The target is a phosphoribosyltransferase domain-containing protein from Balneolaceae.

Target sequence: MMILLDSKHMHRTIKRMSYQILEEAGDSSVCLVGINSRGFALAGILKESLDEVMPNPADIYQFREKSDETILFRNPPSESQILVIVDDVIFSGETMFNCFQKIPELFLYQKICVTVLADRGHRKFPILAGIVGLHVPTKLNEHVELLLDGNKPGQLVLIKR

Starting binder, the first incumbent: MKILSPEMHKRFSQVFFKYFLKQGLISSLEEFHILAKEKYKQFVELSEEEQEKILSSLEKFLQ

Here is the predicted structure of the unmutated complex.
Amino acid sequence: MMILLDSKHMHRTIKRMSYQILEEAGDSSVCLVGINSRGFALAGILKESLDEVMPNPADIYQFREKSDETILFRNPPSESQILVIVDDVIFSGETMFNCFQKIPELFLYQKICVTVLADRGHRKFPILAGIVGLHVPTKLNEHVELLLDGNKPGQLVLIKR
Amino acid sequence: MKILSPEMHKRFSQVFFKYFLKQGLISSLEEFHILAKEKYKQFVELSEEEQEKILSSLEKFLQ
């Protein structure tokens, strides 16, 4: 197991990613959708950073890939918002497209932005993430994982299997 | 704007994603969202019969 980002460098990387989201948003407000528990944890830290500098708090929701539950939007989606889909690691892009095809409300937003902490570069779906923390070209027997410290991002690690 | 049922949204997304990829028009979900949204605005106003005709025709083309 190799540490790709320790906690300190990861928080700096997430902070940079939040400023990239701010740039994409322009005058629009932000709605975050975190994929599963790790994506939601990452989205939580992004929200903290965005809320420090934006006039309106970012909305945040969780998409659970293996749940039939729908997202109940507390604020109506609109053209005055961008939607940011957040995951910890992208490999094939399948999870991101699964999110897209299961949330009809996505088309009510001005635009979407795909944001990941790590991009492994092995595409089954030809999907590029717009905001990437770290490009980590891996072998097929190598995995990148965000380790959680409680319900918050801890470390990003490379695991050989 | 109207939105599709979950089932129709999934089908719309799968069909148009494959179509735009085959035509070389997109390389990201962000690009897909832009192009698909333009079609979606028109599609949601169509009757269910017209919606089915469009998707079935595209599915045949993509086979």
């Amino acid at each position: 197991m190799m540490i790709l980002l320790d906690s300190k460098h990861m928080h700096r990387t997430i902070k940079r990613m939040s400023y990239q989201i701010l740039e994409e948003a322009g005058d629009s407000s932000v709605c975050l959708v975190g994929i599963n528990s790790r994506g939601f944890a990452l989205a939580g830290i992004l929200k903290e950073s965005l809320d420090e500098v934006m006039p309106n708090p970012a909305d945040i929701y969780q998409f659970r890939e293996k749940s039939d539950e729908t997202i109940l939007f507390r604020n109506p989606p609109s053209e005055s918002q961008i939607l940011v889909i957040v995951d910890d690691v992208i490999f094939s892009g399948e999870t991101m497209f699964n999110c897209f095809q299961k949330i009809p409300e996505l088309f009510l937003y001005q635009k979407i932005c795909v944001t990941v902490l790590a991009d492994r570069g092995h595409r089954k779906f030809p999907i590029l993430a717009g905001i990437v923390g770290l490009h980590v070209p891996t072998k097929l027997n190598e995995h990148v994982e965000l380790l959680l410290d409680g319900n918050k991002p801890g470390q990003l690690v490379l695991i050989k299997r | 704007m109207k939105i599709l049922s979950p089932e129709m949204h999934k089908r719309f997304s799968q069909v148009f994603f494959k179509y735009f990829l085959k035509q070389g028009l997109i390389s990201s979900l962000e690009e897909f969202h832009i192009l698909a949204k333009e079609k979606y605005k028109q599609f949601v106003e169509l009757s269910e019969e017209e919606q089915e005709k469009i998707l079935s025709s595209l599915e045949k083309f993509l086979q």

All structures and effects described here were computed from modelled interfaces; none was measured in an experiment.

## Candidate 1: H9R and Y40W

For binding to the target, the pair H9R and Y40W is predicted to be strongly detrimental. In the incumbent, His9 on the binder's first helix hydrogen-bonds to the backbone of target Phe100 and packs against Gln101, Ile103, Pro104 and Phe107. Tyr40, near the end of the second helix, packs on target Phe107. With both edits the model finds no dependable placement, so there are no new contacts to read. Arginine is longer and charged, and tryptophan bulkier, so either may fit poorly. The incumbent stays.

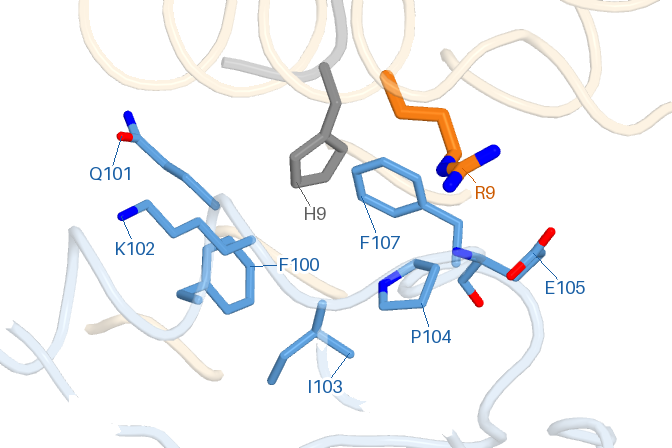
H9R, with the old side chain in gray, the new one in orange and target residues, including Phe100, Gln101, Ile103 and Phe107, in blue. Only one of the repeated predictions is pictured each time, with dashes for its possible hydrogen bonds; the text counts only contacts that most of the models share.

## Candidate 2: F17Y and A36W

Under F17Y and A36W together, predicted affinity for the target goes down sharply. Phe17, on the first helix, packs on target Phe97 and Ile127; Ala36, on the second, is a small residue against target Phe107. The model again loses a reliable pose. A plausible reason is size: tryptophan is far larger than the alanine it replaces. The tyrosine hydroxyl could also matter, and the pair cannot separate the two. Neither edit is kept.

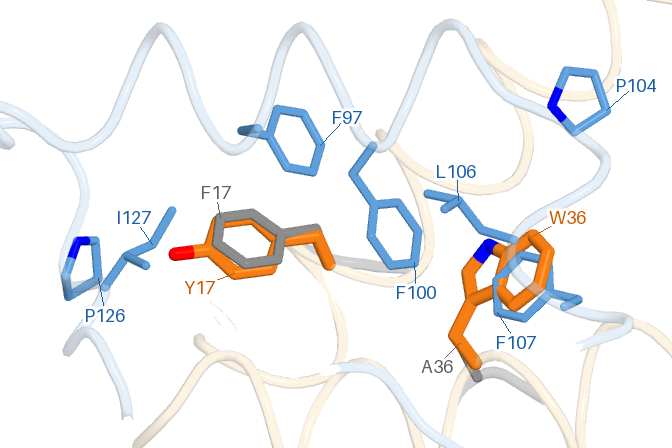
F17Y and A36W, laid onto the earlier design's pose, near target Phe97, Phe107 and Ile127.

## Candidate 3: L4M

For variant L4M, the predicted change in affinity is a plain loss. Residue 4 lies in the loop before the first helix and sits at the edge of the interface, with only marginal contact to target Pro104 both before and after. The one recorded change is next door, where binder Ile3 no longer packs on target Glu105. That is a thin basis for the result, and the contacts do not really explain it. Leu4 remains.

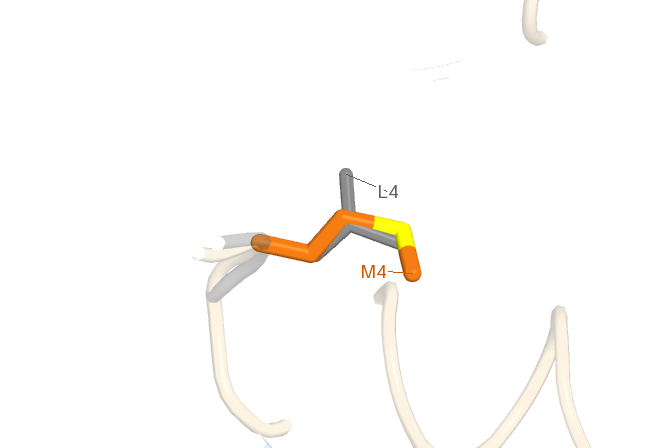
L4M, with no target residue close enough to be drawn.

## Candidate 4: S13P and F17N

S13P and F17N in the binder, when compared with the incumbent, produce much looser predicted binding. Ser13, on the first helix, packs on target Phe100 and Gln101, while Phe17 covers Phe97 and Ile127. No credible pose survives the double edit. Proline tends to disrupt a helix, and asparagine puts a polar group where an aromatic ring met nonpolar residues; either could contribute. The incumbent is unchanged.

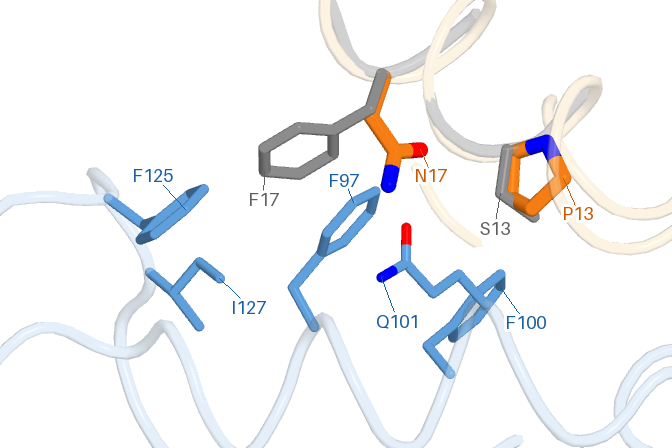
S13P and F17N, laid onto the earlier design's pose, near target Phe97, Phe100, Gln101 and Ile127.

## Candidate 5: H9Q

Relative to the incumbent, H9Q is predicted to make the binder a much poorer binder of the target. The glutamine hydrogen-bonds to the backbone of target Ile103 and Glu105, but the histidine's packing on Gln101, Ile103, Pro104 and Phe107 disappears. Nearby, binder Met1 loses Phe107, Ile3 loses Leu108 and Ser13 loses Phe100, while Gln14 gains packing on Gln101. The likely reading is that the new polar contacts do not repay the lost packing. His9 stays.

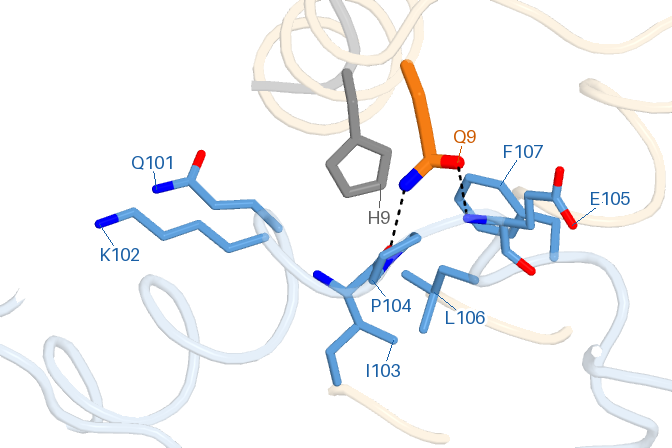
H9Q, near target Gln101, Ile103, Glu105 and Phe107.

## Candidate 6: H9Q and S13V

It is through H9Q and S13V together that the binder is modified, and its predicted affinity for the target rises plainly. Gln9 now hydrogen-bonds to the backbone of target Gln101, Ile103 and Leu106. Val13 keeps the serine's contacts with Phe100 and Gln101 and adds Phe97 and Phe107. A nonpolar side chain suits those phenylalanines, which may offset what H9Q costs alone. S13V is not tested by itself, so the gain belongs to the pair. Both edits are carried forward.

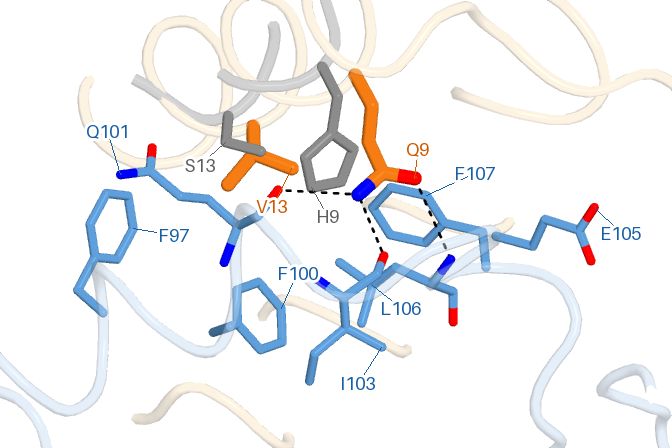
H9Q and S13V, near target Phe97, Phe100, Gln101, Ile103, Leu106 and Phe107.

## Candidate 7: Q14S and F17V

For binding to the target, Q14S with F17V is predicted to be strongly detrimental. On the first helix, Gln14 packs on target Phe97 and hydrogen-bonds to Gln101; the shorter serine has only marginal contact with either. Val17 keeps Phe97 but loses Ile127. Elsewhere, binder Phe32 gains Phe107 and His33 loses Phe100. Both edits shorten a side chain, and lost reach probably explains much of the drop, though the shares are unknown. Neither is kept.

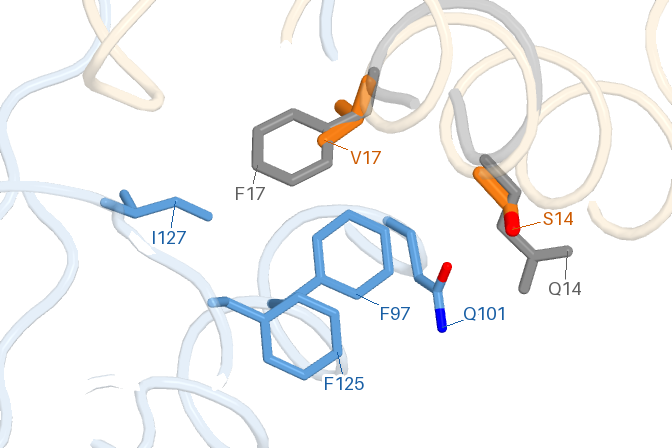
Q14S and F17V, near target Phe97, Gln101 and Ile127.

## Candidate 8: Q9H and F17T

Under Q9H and F17T, predicted affinity for the target goes down. His9 returns with broad packing, from Gln101 to Phe107, and hydrogen bonds to the backbone of Phe100 and Ile103. Thr17 keeps Phe97 but loses Ile127, and Val13 loses both Phe100 and Phe107. More contacts at position 9 therefore do not rescue the design. The smaller, more polar threonine is one likely weakness, but the pair leaves the cause open. Gln9 and Phe17 stay.

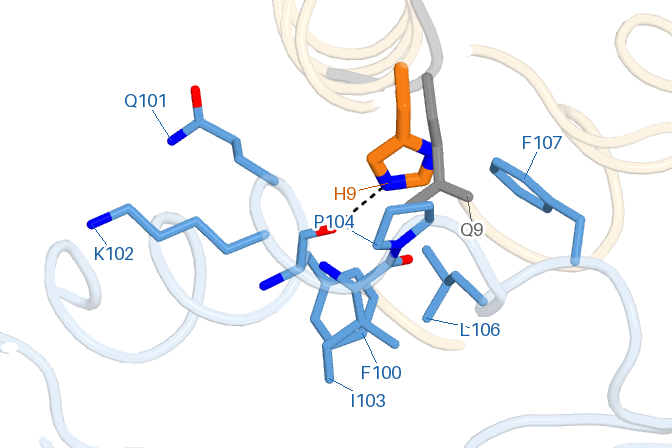
Q9H, near target Phe100, Gln101, Ile103, Pro104 and Phe107.

## Candidate 9: H33Y

For variant H33Y, the predicted change in affinity is a plain gain. His33, in the middle of the second helix, packs on target Phe100, Leu106, Phe107, Lys111 and Ile112 and hydrogen-bonds to the backbone of Leu106. Tyr33 keeps all of this and adds Tyr109, through both packing and a backbone hydrogen bond. Binder Glu30 also regains packing on Ile112. Tyrosine is larger and still polar at its tip, which plausibly lets it do both jobs. As a single edit, H33Y earns the credit, and it joins the incumbent.

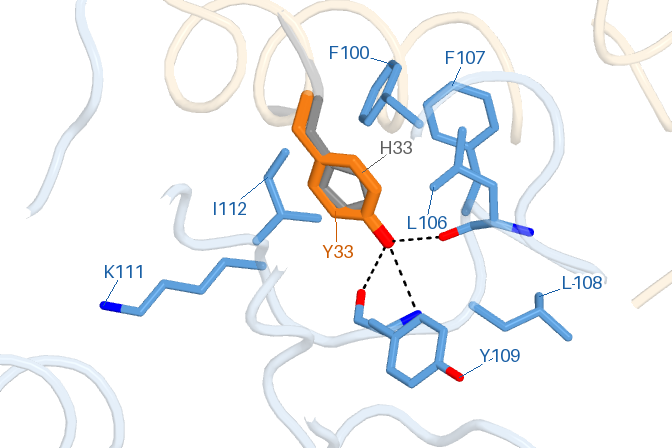
H33Y, near target Phe100, Leu106, Phe107, Tyr109, Lys111 and Ile112.

## Candidate 10: L21Y and Y33K

L21Y and Y33K in the binder, when compared with the incumbent, produce much looser predicted binding. Leu21, at the far end of the first helix, packs on target Pro126, and Tyr33 holds the cluster just described. With both changed, no pose can be trusted. Lysine lacks an aromatic ring and brings a positive charge close to target Lys111, a likely liability. The effect of L21Y cannot be separated. Both edits are dropped.

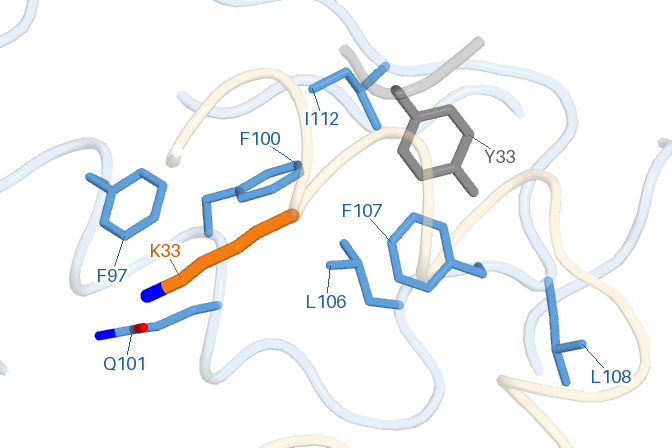
Y33K, laid onto the earlier design's pose, near target Phe100, Leu106, Phe107 and Ile112.

## Candidate 11: F12L

Relative to the incumbent, F12L is predicted to make the binder a much poorer binder of the target. Phe12, on the first helix, packs on target Phe107, and this is its only listed contact. Leucine is also nonpolar, yet the model no longer settles on a pose. Since this is a single edit, the loss traces to position 12, perhaps because leucine lacks the aromatic ring that faces Phe107. Phe12 stays.

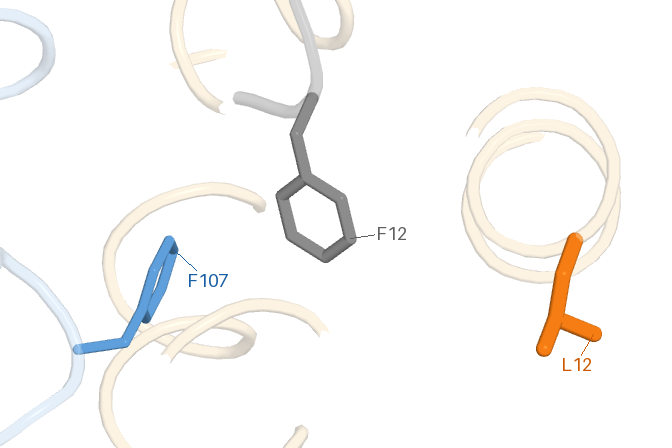
F12L, laid onto the earlier design's pose, near target Phe107.

## Candidate 12: V13T and E30D

It is through V13T and E30D that the binder is modified, and its predicted affinity for the target falls. Thr13 keeps Phe97, Phe100 and Gln101 but loses Phe107. Asp30, on the second helix, keeps Cys113 and the hydrogen bond to the backbone of Val114, but loses packing on Ile112 and Val114 and the bond to the backbone of Gly130. Aspartate has glutamate's charge on a shorter chain, so reduced reach is a reasonable inference. The incumbent holds.

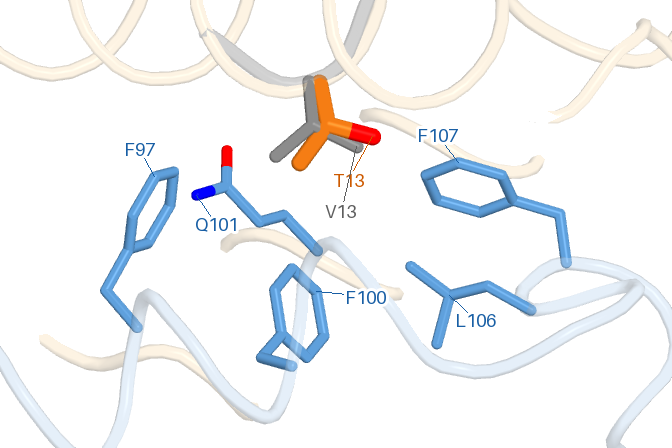
V13T, near target Phe97, Phe100, Gln101 and Phe107.

## Candidate 13: V13F and F32M

For binding to the target, V13F with F32M is predicted to be strongly detrimental. Phe13 keeps Phe97, Phe100 and Gln101 but trades Phe107 for Leu106. Met32, on the second helix, loses the packing on Phe100 that Phe32 provided. Neighbors shift too: Gln9 swaps its bond to the backbone of Gln101 for one to Glu105, and Tyr33 loses Phe100. Phenylalanine may simply be too large beside these residues. Val13 and Phe32 remain.

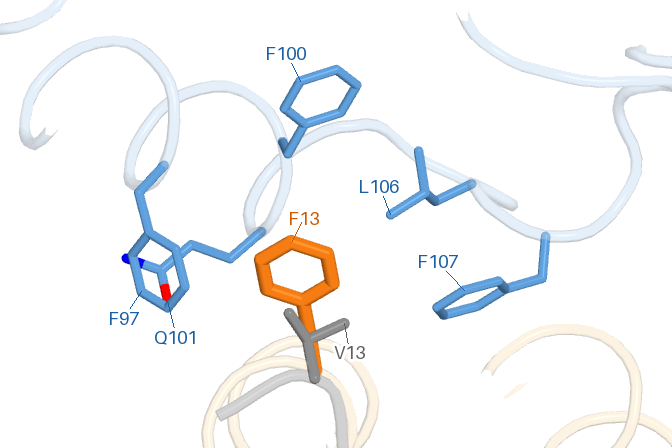
V13F, near target Phe97, Phe100, Gln101, Leu106 and Phe107.

## Candidate 14: F12Y and F32W

Under F12Y and F32W, predicted affinity for the target goes down sharply. Tyr12 still packs on Phe107, and Trp32 even adds Leu106 and Phe107 to Phe100. The cost appears on the first helix, where Gln9 loses its bond to the backbone of Gln101, Val13 loses Phe100 and Gln14 loses its hydrogen bond to Gln101. The extra bulk may be displacing these neighbors. Both phenylalanines stay.

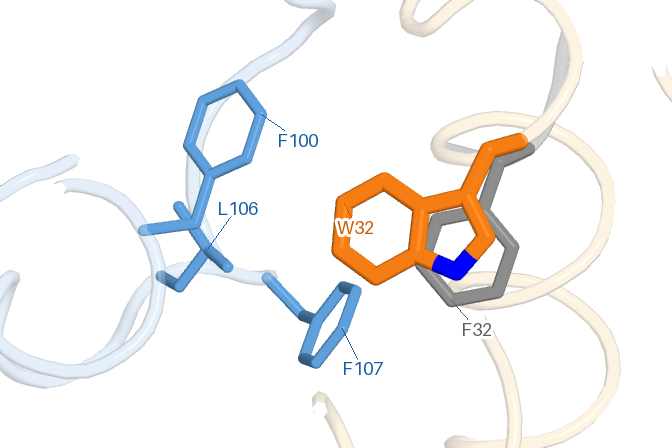
F32W, near target Phe100, Leu106 and Phe107.

## Candidate 15: E30F and Y33M

For the variant with E30F and Y33M, the predicted change in affinity is a large loss. Glu30's packing on Ile112, Cys113 and Val114 and its bonds to the backbone of Val114 and Gly130 all give way to packing on Lys111 alone. Met33 keeps every packing contact of Tyr33 but neither hydrogen bond. Both new side chains are unable to replace the lost polar contacts, a likely reason for the drop. Neither edit is kept.

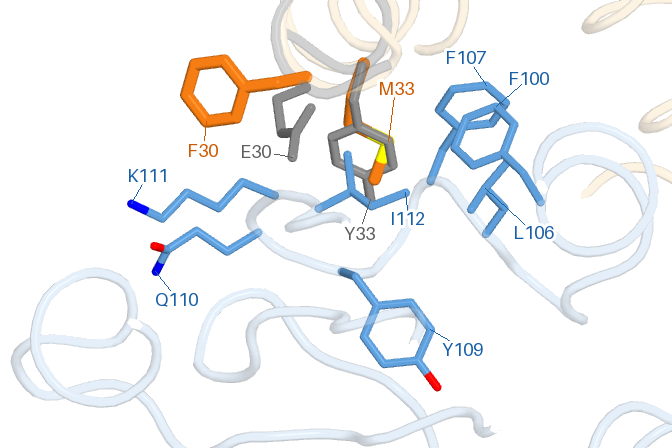
E30F and Y33M, near target Leu106, Phe107, Tyr109, Lys111 and Ile112.

## Candidate 16: S27D and Y33F

S27D and Y33F in the binder, when compared with the incumbent, produce looser predicted binding. Ser27, in the loop between the helices, shares a backbone-to-backbone hydrogen bond with target Leu128; Asp27 loses it and keeps only marginal contact. Phe33 retains the tyrosine's packing but not its bonds to the backbone of Leu106 and Tyr109. Lost hydrogen bonding at both sites fits the result, in unknown proportion. The incumbent stays.

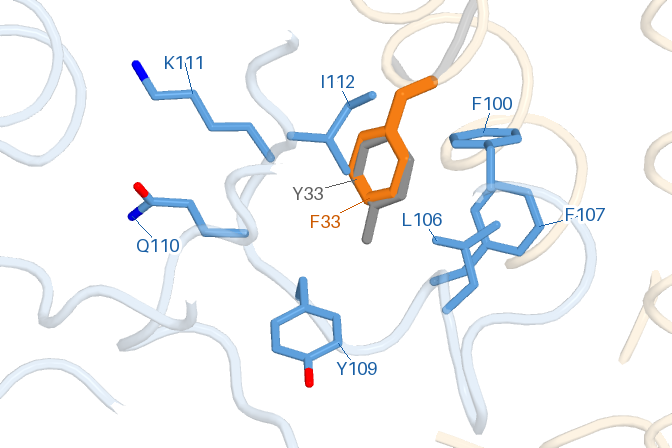
Y33F, near target Phe100, Leu106, Phe107, Tyr109, Lys111 and Ile112.

## Candidate 17: F17I and Y33I

Relative to the incumbent, F17I with Y33I is predicted to make the binder a much poorer binder of the target. Two aromatic residues, one on each helix, become isoleucine, and the model offers no pose worth reading. Isoleucine is nonpolar but has no ring, and at position 33 it cannot hydrogen-bond through its side chain. Those losses probably matter, though the pair hides their shares. Neither edit is kept.

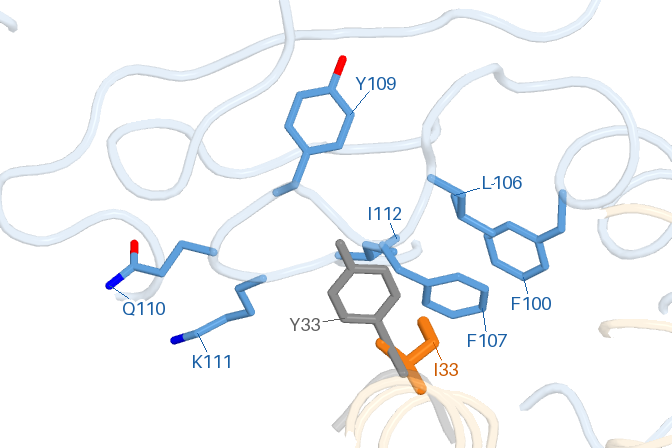
Y33I, near target Phe100, Leu106, Phe107, Tyr109, Lys111 and Ile112.

## The final design

The overall best is the incumbent from candidate 9, which carries H9Q, S13V and H33Y. It is predicted to bind far better than the starting design.

Final binder: MKILSPEMQKRFVQVFFKYFLKQGLISSLEEFYILAKEKYKQFVELSEEEQEKILSSLEKFLQ

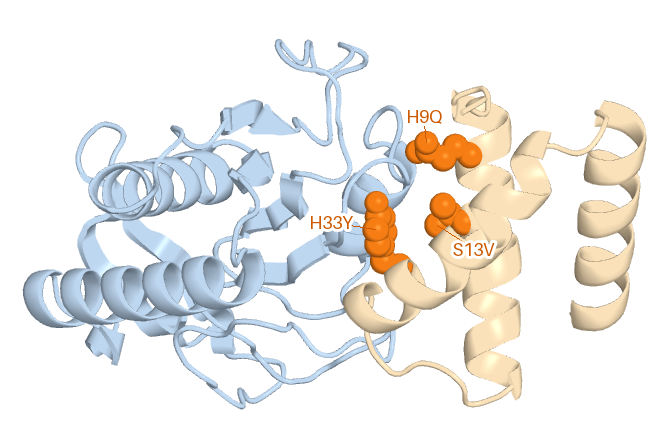
The whole final complex, with the target in pale blue, the binder in pale orange and the changed side chains as orange spheres.

## What this target wants from a binder

The predictions favor two helices that cover the target's Phe97, Phe100 and Phe107 with nonpolar side chains and reach nearby backbone with polar ones.

On the first helix, keep Phe12: leucine alone fails there, and tyrosine fails alongside F32W. Phe17 looks equally worth keeping, since five replacements all lose, though always in pairs. Position 13 favors valine, with threonine and phenylalanine both losing in pairs. Gln9 is favored only together with Val13.

On the second helix, position 33 wants an aromatic ring with a polar tip. Tyrosine beats histidine in a clean comparison, while Phe, Met, Lys and Ile lose in pairs. Glu30 appears to need both its length and its charge, and Phe32 its present size, again from paired edits.

Avoid adding bulk at Ala36 or shortening Gln14, with the same caution about pairs. Lys37, which forms a salt bridge with target Glu79, is never varied, so its importance remains untested.